Reshaping a nanobody against a VRR-NUC domain-containing protein

The starting design is a nanobody that sets its three binding loops, CDR1, CDR2 and CDR3, against the helices and strand residues of its target, a VRR-NUC domain-containing protein. Nothing here is measured in a lab: the structures are computed, and every outcome is a prediction.

Target sequence: MTTIKEKIPSEHHEQALFVQWFRRTYPGVLIHSIPNGGHRSKSAAVALKVEGTVAGIPDLFIPAWRLWIEMKRIKGGIVSPDQKKIIEYLKSVGYQVIVCKGFLHAKEQIEQFDVKK

Starting nanobody: QVQLVESGGGLVQPGGSLRLSCAASGFTVSSISMGWFRQDPGKEREFVAALESVDGKTAYADSVKGRFTISRDNAKNTLYLQMNNPKPEDTAVYYCARLTYFSDDLTPSDVNYWGQGTQVTVSS

Predicted structure:
Amino acid sequence: MTTIKEKIPSEHHEQALFVQWFRRTYPGVLIHSIPNGGHRSKSAAVALKVEGTVAGIPDLFIPAWRLWIEMKRIKGGIVSPDQKKIIEYLKSVGYQVIVCKGFLHAKEQIEQFDVKK
Amino acid sequence: QVQLVESGGGLVQPGGSLRLSCAASGFTVSSISMGWFRQDPGKEREFVAALESVDGKTAYADSVKGRFTISRDNAKNTLYLQMNNPKPEDTAVYYCARLTYFSDDLTPSDVNYWGQGTQVTVSS
Repeated sequence: MTTIKEKIPSEHHEQALFVQWFRRTYPGVLIHSIPNGGHRSKSAAVALKVEGTVAGIPDLFIPAWRLWIEMKRIKGGIVSPDQKKIIEYLKSVGYQVIVCKGFLHAKEQIEQFDVKK
Repeated sequence: QVQLVESGGGLVQPGGSLRLSCAASGFTVSSISMGWFRQDPGKEREFVAALESVDGKTAYADSVKGRFTISRDNAKNTLYLQMNNPKPEDTAVYYCARLTYFSDDLTPSDVNYWGQGTQVTVSS
């Protein structure tokens, strides 16, 4: 087996690939991103928190499927304590949550997802 | 529809070995983090072992480290728990579990789907 040090795409890049694929594959099904961060000053981050952002909210939501999706990079992505708490809450109120490590993994999980559950 | 069917439970002598199987249908085991939990009567299910979907990383409860091994056979779409050197305290109903994510500190709330369970009894 040839071992190659591959570039590991950022979570942003993998998420963009997935959203593009999803919209092409399921036209008419809304997928919505939750902007949880970015390059912001401390004052801008505080303002967003006051305006109702919540640490640990998954990155994507598909309302018609009652499905939340956390996007992680292909390797090294870890579910934080804040994310664990929010995932537990969302499941307790009737949503499904999946955690995906990159675009291809997310695509595979979506293709196997039972929408009518 | 997701189904998890455990098999391979039964009576085993201390110091022997037993392999539990979990046949999965409705999804591909290599695409989802999977695990094993166990339950004594009247208690919550407790974490035993987990296998990460993509990297194949493993995690084990301290009580089973070095004795139990989680693995999968992607061609058979089956998850395994190899139980070596079992002890009387390993007696429990063992459950195959499809996980929301991989971790070494999982609880039952981290499980999306459960199997029906298979009884393992370690004679004393």

Numbering runs sequentially along each chain, without an antibody scheme. In CDR1, F27 and T28 meet target Q112, S31 meets target H105 and E108, and I32 rests on target Q109. In CDR2, E52 and D55 form salt bridges with target K101. In CDR3, Y101 lies against target V79, K84 and V99, D105 pairs with target K84, and T100, N112 and the backbone of S109 hydrogen-bond to target K91. Each step makes substitutions in the running best, which at first is this nanobody.

Problem 1. Rank F27V+T100V, in CDR1 and CDR3, against the running best: which is predicted to bind more strongly?

Solution. Neither; they look equivalent, and the starting design stays. Valine lacks threonine's hydroxyl, so position 100 trades its hydrogen bond to target K91 for packing against target I87 and K91. The smaller V27 only grazes target Q112. The gains and losses may simply cancel.

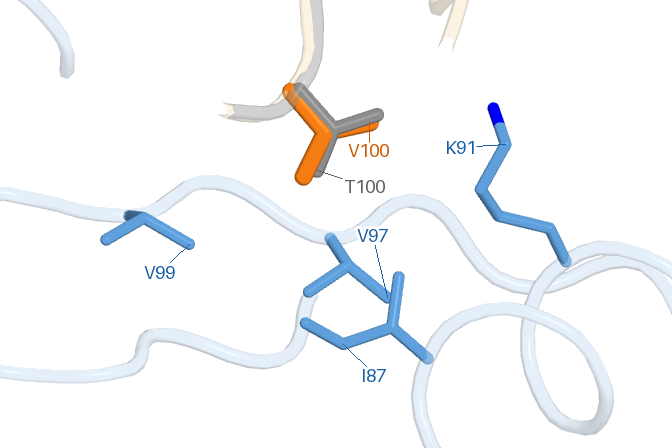
T100V beside target I87, K91, V97 and V99, with the old side chain gray, the new one orange and target residues blue. Throughout, dashed lines are the polar contacts of just the one model drawn; the text follows the consensus of the predictions, so the two can differ.

Problem 2. Sort V54K+Y101G, in CDR2 and CDR3, into a predicted bin: stronger binder, weaker binder or no change.

Solution. A far weaker binder is predicted, and the pair is dropped. The variant cannot be placed reliably, so only the old contacts offer clues. Glycine removes the ring that covered target V79, K84 and V99, while lysine brings a positive charge where V54 touched target K101 and H105. Either could be costly.

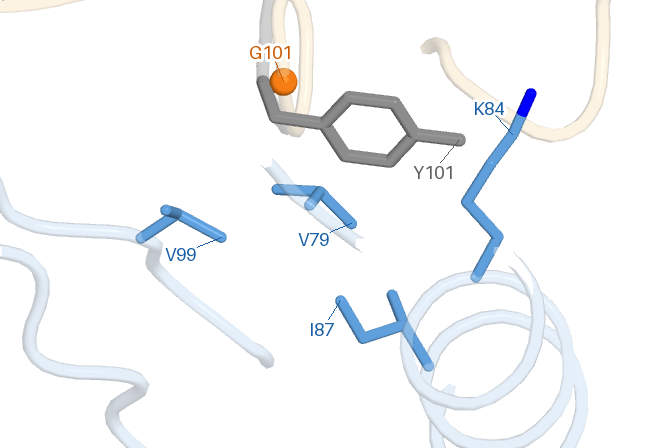
Y101G, laid onto the earlier design's pose, with target V79, K84, I87 and V99.

Problem 3. Assume S109R is introduced in CDR3. Is binding predicted to drop?

Solution. No, it is predicted to stay level, and serine is retained. Arginine keeps the existing contacts and adds a salt bridge to target E88. A charge pair on an exposed helix may barely repay the cost of shedding water and ordering a long side chain.

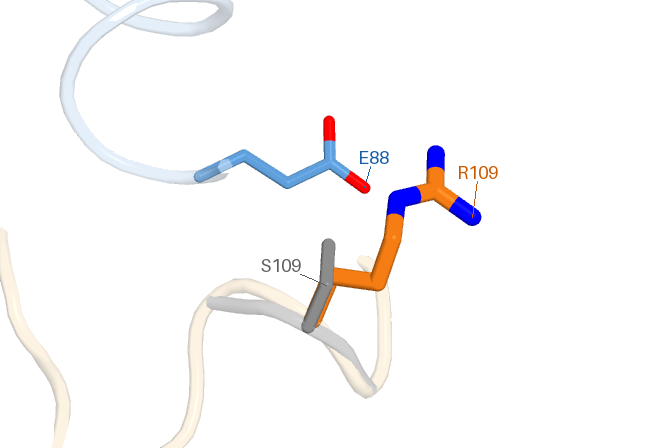
S109R beside target E88.

Problem 4. Rank D55E+T100I, in CDR2 and CDR3, against the running best: which is expected to bind more strongly?

Solution. The variant is predicted to be stronger and becomes the running best. Position 100 gives up its hydrogen bond to target K91 and settles against target I87, I98 and V99. E55 loses the salt bridge to target K101 and merely brushes target K75. Isoleucine filling a hydrophobic patch more fully than threonine or valine is the likelier cause, though neither substitution is tested alone.

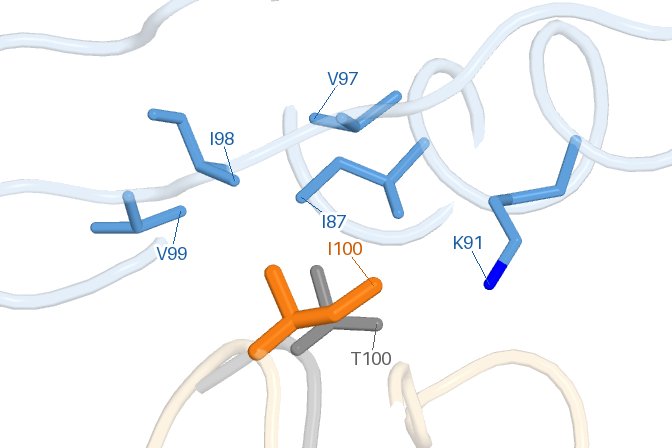
T100I among target I87, K91, V97, I98 and V99.

Problem 5. Where does the prediction put S33D+K57R, in CDR1 and CDR2: stronger binder, weaker binder or no change?

Solution. Stronger binder, as modelled, and both substitutions carry forward. S33 had no lasting contact, whereas D33 forms a salt bridge with target K101, and binder S53 gains a hydrogen bond to the same lysine. Position 57 has no settled contact before or after, which suggests that the new acid matters more.

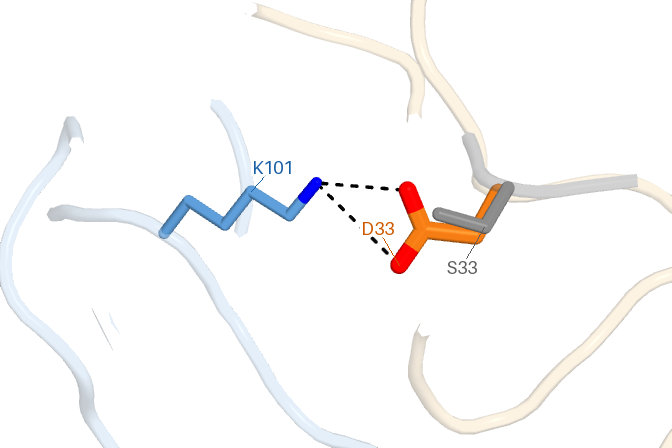
S33D beside target K101.

Problem 6. Assume D105S+N112D is introduced in CDR3. Is binding predicted to drop?

Solution. Yes, it is predicted to drop, so the running best stands. Neutral S105 replaces the salt bridge to target K84 with a backbone hydrogen bond. N112 was hydrogen-bonded to target K91 and the backbone of target V97, and D112 keeps neither bond. Aspartate lacks the amide's hydrogen-bond donor, which may explain the lost backbone link. Both substitutions could contribute.

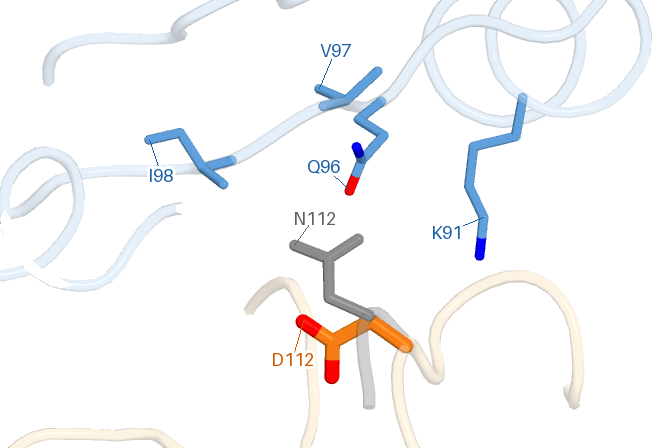
N112D with target K91, Q96, V97 and I98.

Problem 7. Rank I100V+N112L, both in CDR3, against the running best: which has the stronger predicted binding?

Solution. The running best is predicted to bind far more strongly and is kept. I100 fitted against target I87, K91, V97, I98 and V99, a patch the shorter valine hardly reaches. Leucine's side chain cannot make either of N112's hydrogen bonds. Packing and polar contacts weaken together, so their shares of the loss are unknown.

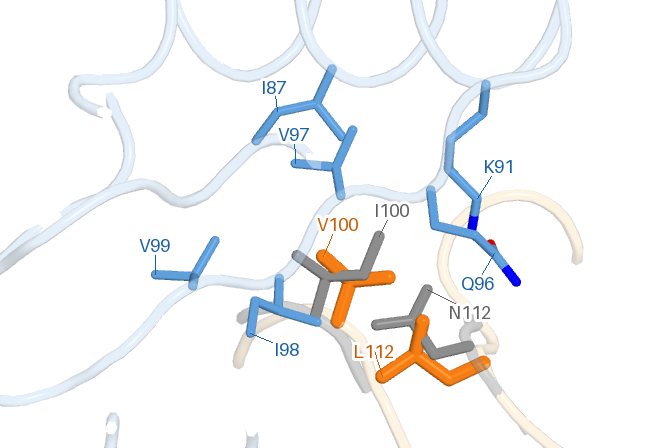
I100V+N112L with target I87, K91, V97, I98 and V99.

Problem 8. Sort Y101L+S109I, both in CDR3, by predicted binding: stronger, weaker or unchanged.

Solution. Much weaker in the prediction, and the pair is set aside. Tyrosine spanned target V79, K84 and I87, while leucine shifts to target I78, V79 and V99, away from the helix. Binder D105 also loses its salt bridge to target K84. I109 still rests on target E88, so the missing aromatic ring is the main suspect.

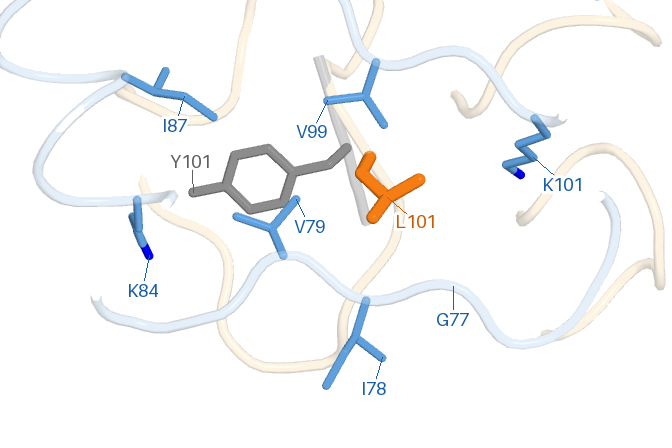
Y101L with target I78, V79, K84, I87 and V99.

Problem 9. Suppose CDR3 receives S109R+N112M. Is binding expected to drop?

Solution. Yes, it is predicted to drop sharply, and neither substitution is kept. R109 again pairs with target E88, but methionine forfeits both hydrogen bonds of N112, and binder I100 slips off target V97 and I98. S109R alone was neutral in the starting design, which points to the loss of asparagine, although the background now differs.

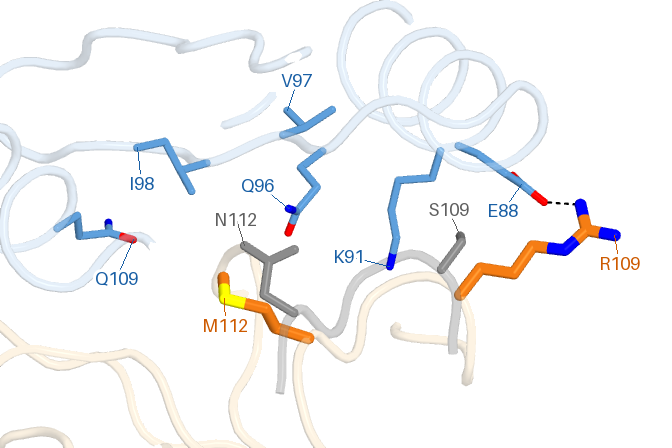
S109R+N112M with target E88, K91, V97, I98 and Q109.

Problem 10. Rank S31R+S53G, in CDR1 and CDR2, against the running best: which is modelled as the stronger binder?

Solution. The running best, by a wide predicted margin, so it stays. R31 gains a salt bridge to target E108. However, glycine removes the hydrogen bond from S53 to target K101, and binder D33 loses its salt bridge to that lysine too. The network around target K101 seems worth more than the new charge pair, though the two substitutions are not separated.

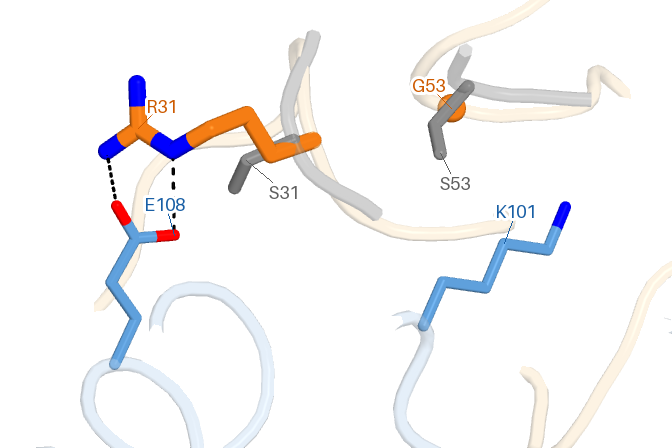
S31R+S53G with target K101 and E108.

Problem 11. Sort D110G, in CDR3, into a predicted bin: stronger binder, weaker binder or no change.

Solution. A stronger binder is predicted, and it becomes the running best. The contacts do not explain this. D110 only skimmed target I87, glycine makes no regular contact, and binder N112 even loses its hydrogen bond to target K91, while I100 leaves target V97. Removing a charge near a hydrophobic residue, or freeing the loop's backbone, might help.

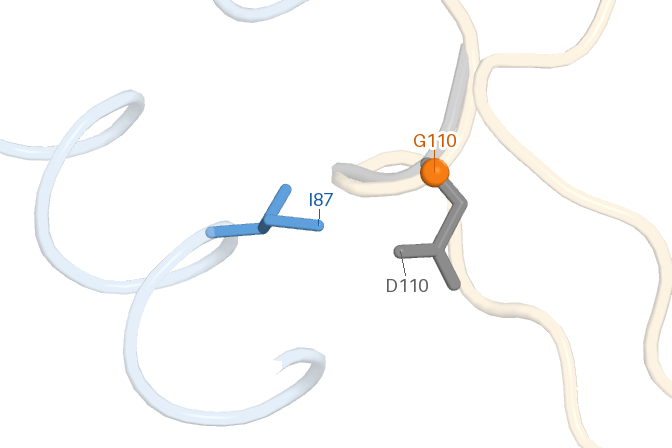
D110G beside target I87.

Problem 12. Assume I100L+S103G is introduced in CDR3. Is binding predicted to drop?

Solution. Yes, a large drop is predicted, and the running best holds. Leucine, branched differently from isoleucine, touches target K91, V97 and I98 but leaves target I87 and V99. Glycine removes the hydrogen bond from S103 to target K84. Shape may matter as much as hydrophobicity at position 100, but the lost serine could also be responsible.

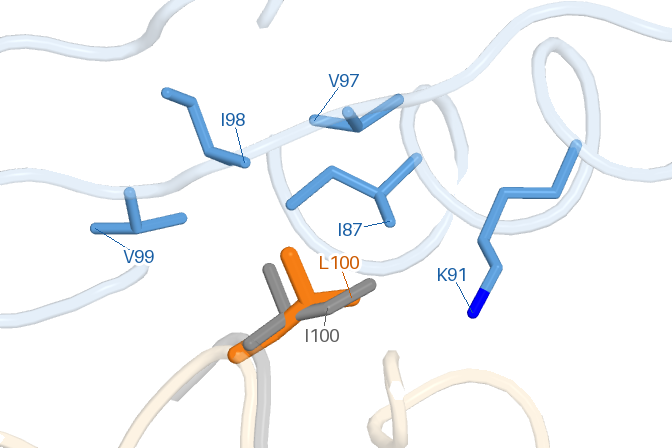
I100L among target I87, K91, V97, I98 and V99.

Problem 13. Rank F27W, in CDR1, against the running best: which is predicted to bind more strongly?

Solution. The running best has the stronger predicted binding, so phenylalanine stays. Either ring makes only glancing contact with target Q112. Elsewhere, binder I32 loses target Q109, V54 loses target K75 and R98 loses its hydrogen bond to target Q112, while two other hydrogen bonds appear. The bulkier ring may be nudging the loops out of position.

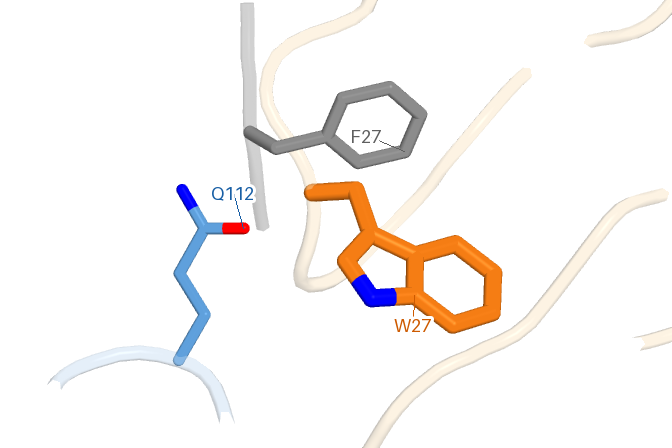
F27W beside target Q112.

Problem 14. Which predicted bin takes Y101Q, in CDR3: stronger binder, weaker binder or no change?

Solution. Far weaker binder, as computed, and tyrosine is retained. No dependable pose emerges for the variant. This lone substitution isolates position 101: flexible, polar glutamine apparently cannot replace a broad ring lying across target V79, K84 and I87. That agrees with the steps that included glycine or leucine here.

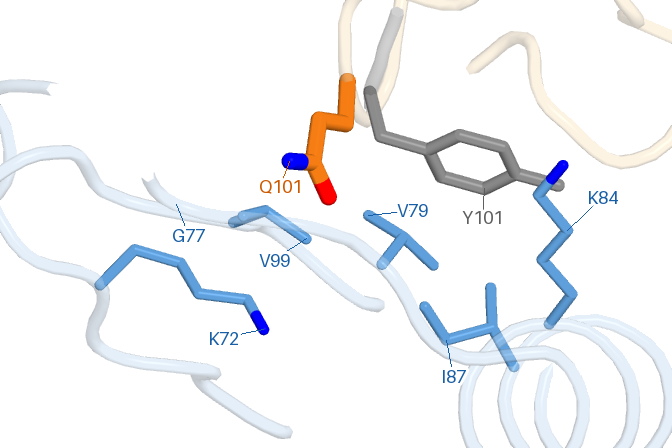
Y101Q with target V79, K84, I87 and V99.

Problem 15. Suppose D33Y+D105W is introduced in CDR1 and CDR3. Is binding predicted to drop?

Solution. Yes, it is predicted to fall steeply, and the pair is discarded. Y33 rests on target V99 and H105 and hydrogen-bonds to the backbone of that valine, but the salt bridge to target K101 is gone, as is binder S53's bond to it. W105 scarcely reaches target K84, the former partner of D105. New aromatic contact seems a poor exchange for two charge pairs.

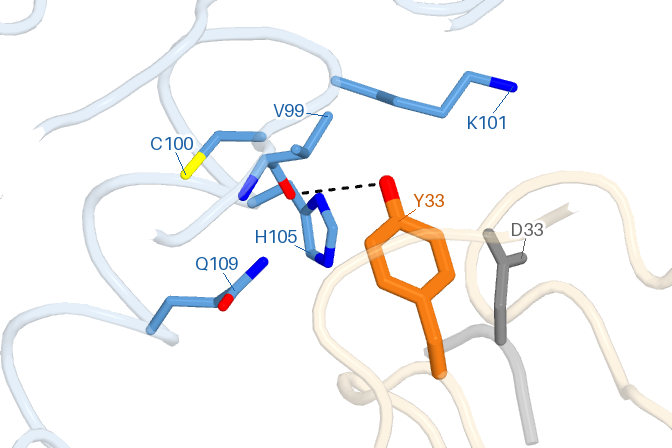
D33Y with target V99, K101, H105 and Q109.

The overall best is the design from step 11, carrying S33D+D55E+K57R+T100I+D110G. Its interface is modelled with confidence, and it is predicted to bind far better than the start.

Final nanobody: QVQLVESGGGLVQPGGSLRLSCAASGFTVSSIDMGWFRQDPGKEREFVAALESVEGRTAYADSVKGRFTISRDNAKNTLYLQMNNPKPEDTAVYYCARLIYFSDDLTPSGVNYWGQGTQVTVSS

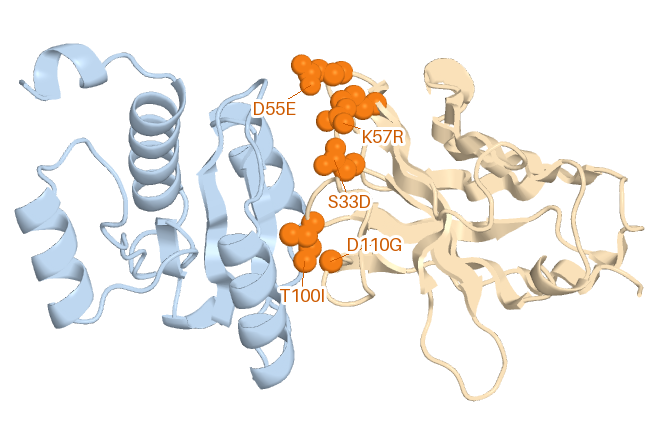
The whole final complex, with the target pale blue, the binder pale orange and the side chains that differ from the start as orange spheres.

The predictions favor a binder with a hydrophobic center in CDR3: isoleucine at 100 against target I87, K91, I98 and V99, and tyrosine at 101 across target V79, K84 and I87. Around it, they favor acids and small polar side chains facing two lysines, with binder D33, E52 and S53 on target K101, and binder S103 and D105 on target K84. They also prefer asparagine at 112, bonded to the backbone of target V97, and glycine over aspartate at 110.

They argue against replacing the ring at binder position 101 or enlarging the one at 27. On the less certain evidence of paired substitutions, they also discourage shortening or rebranching I100, replacing N112, and stripping away the partners of either lysine. Added salt bridges to target E88 or E108 bring no predicted gain in the designs that carry them.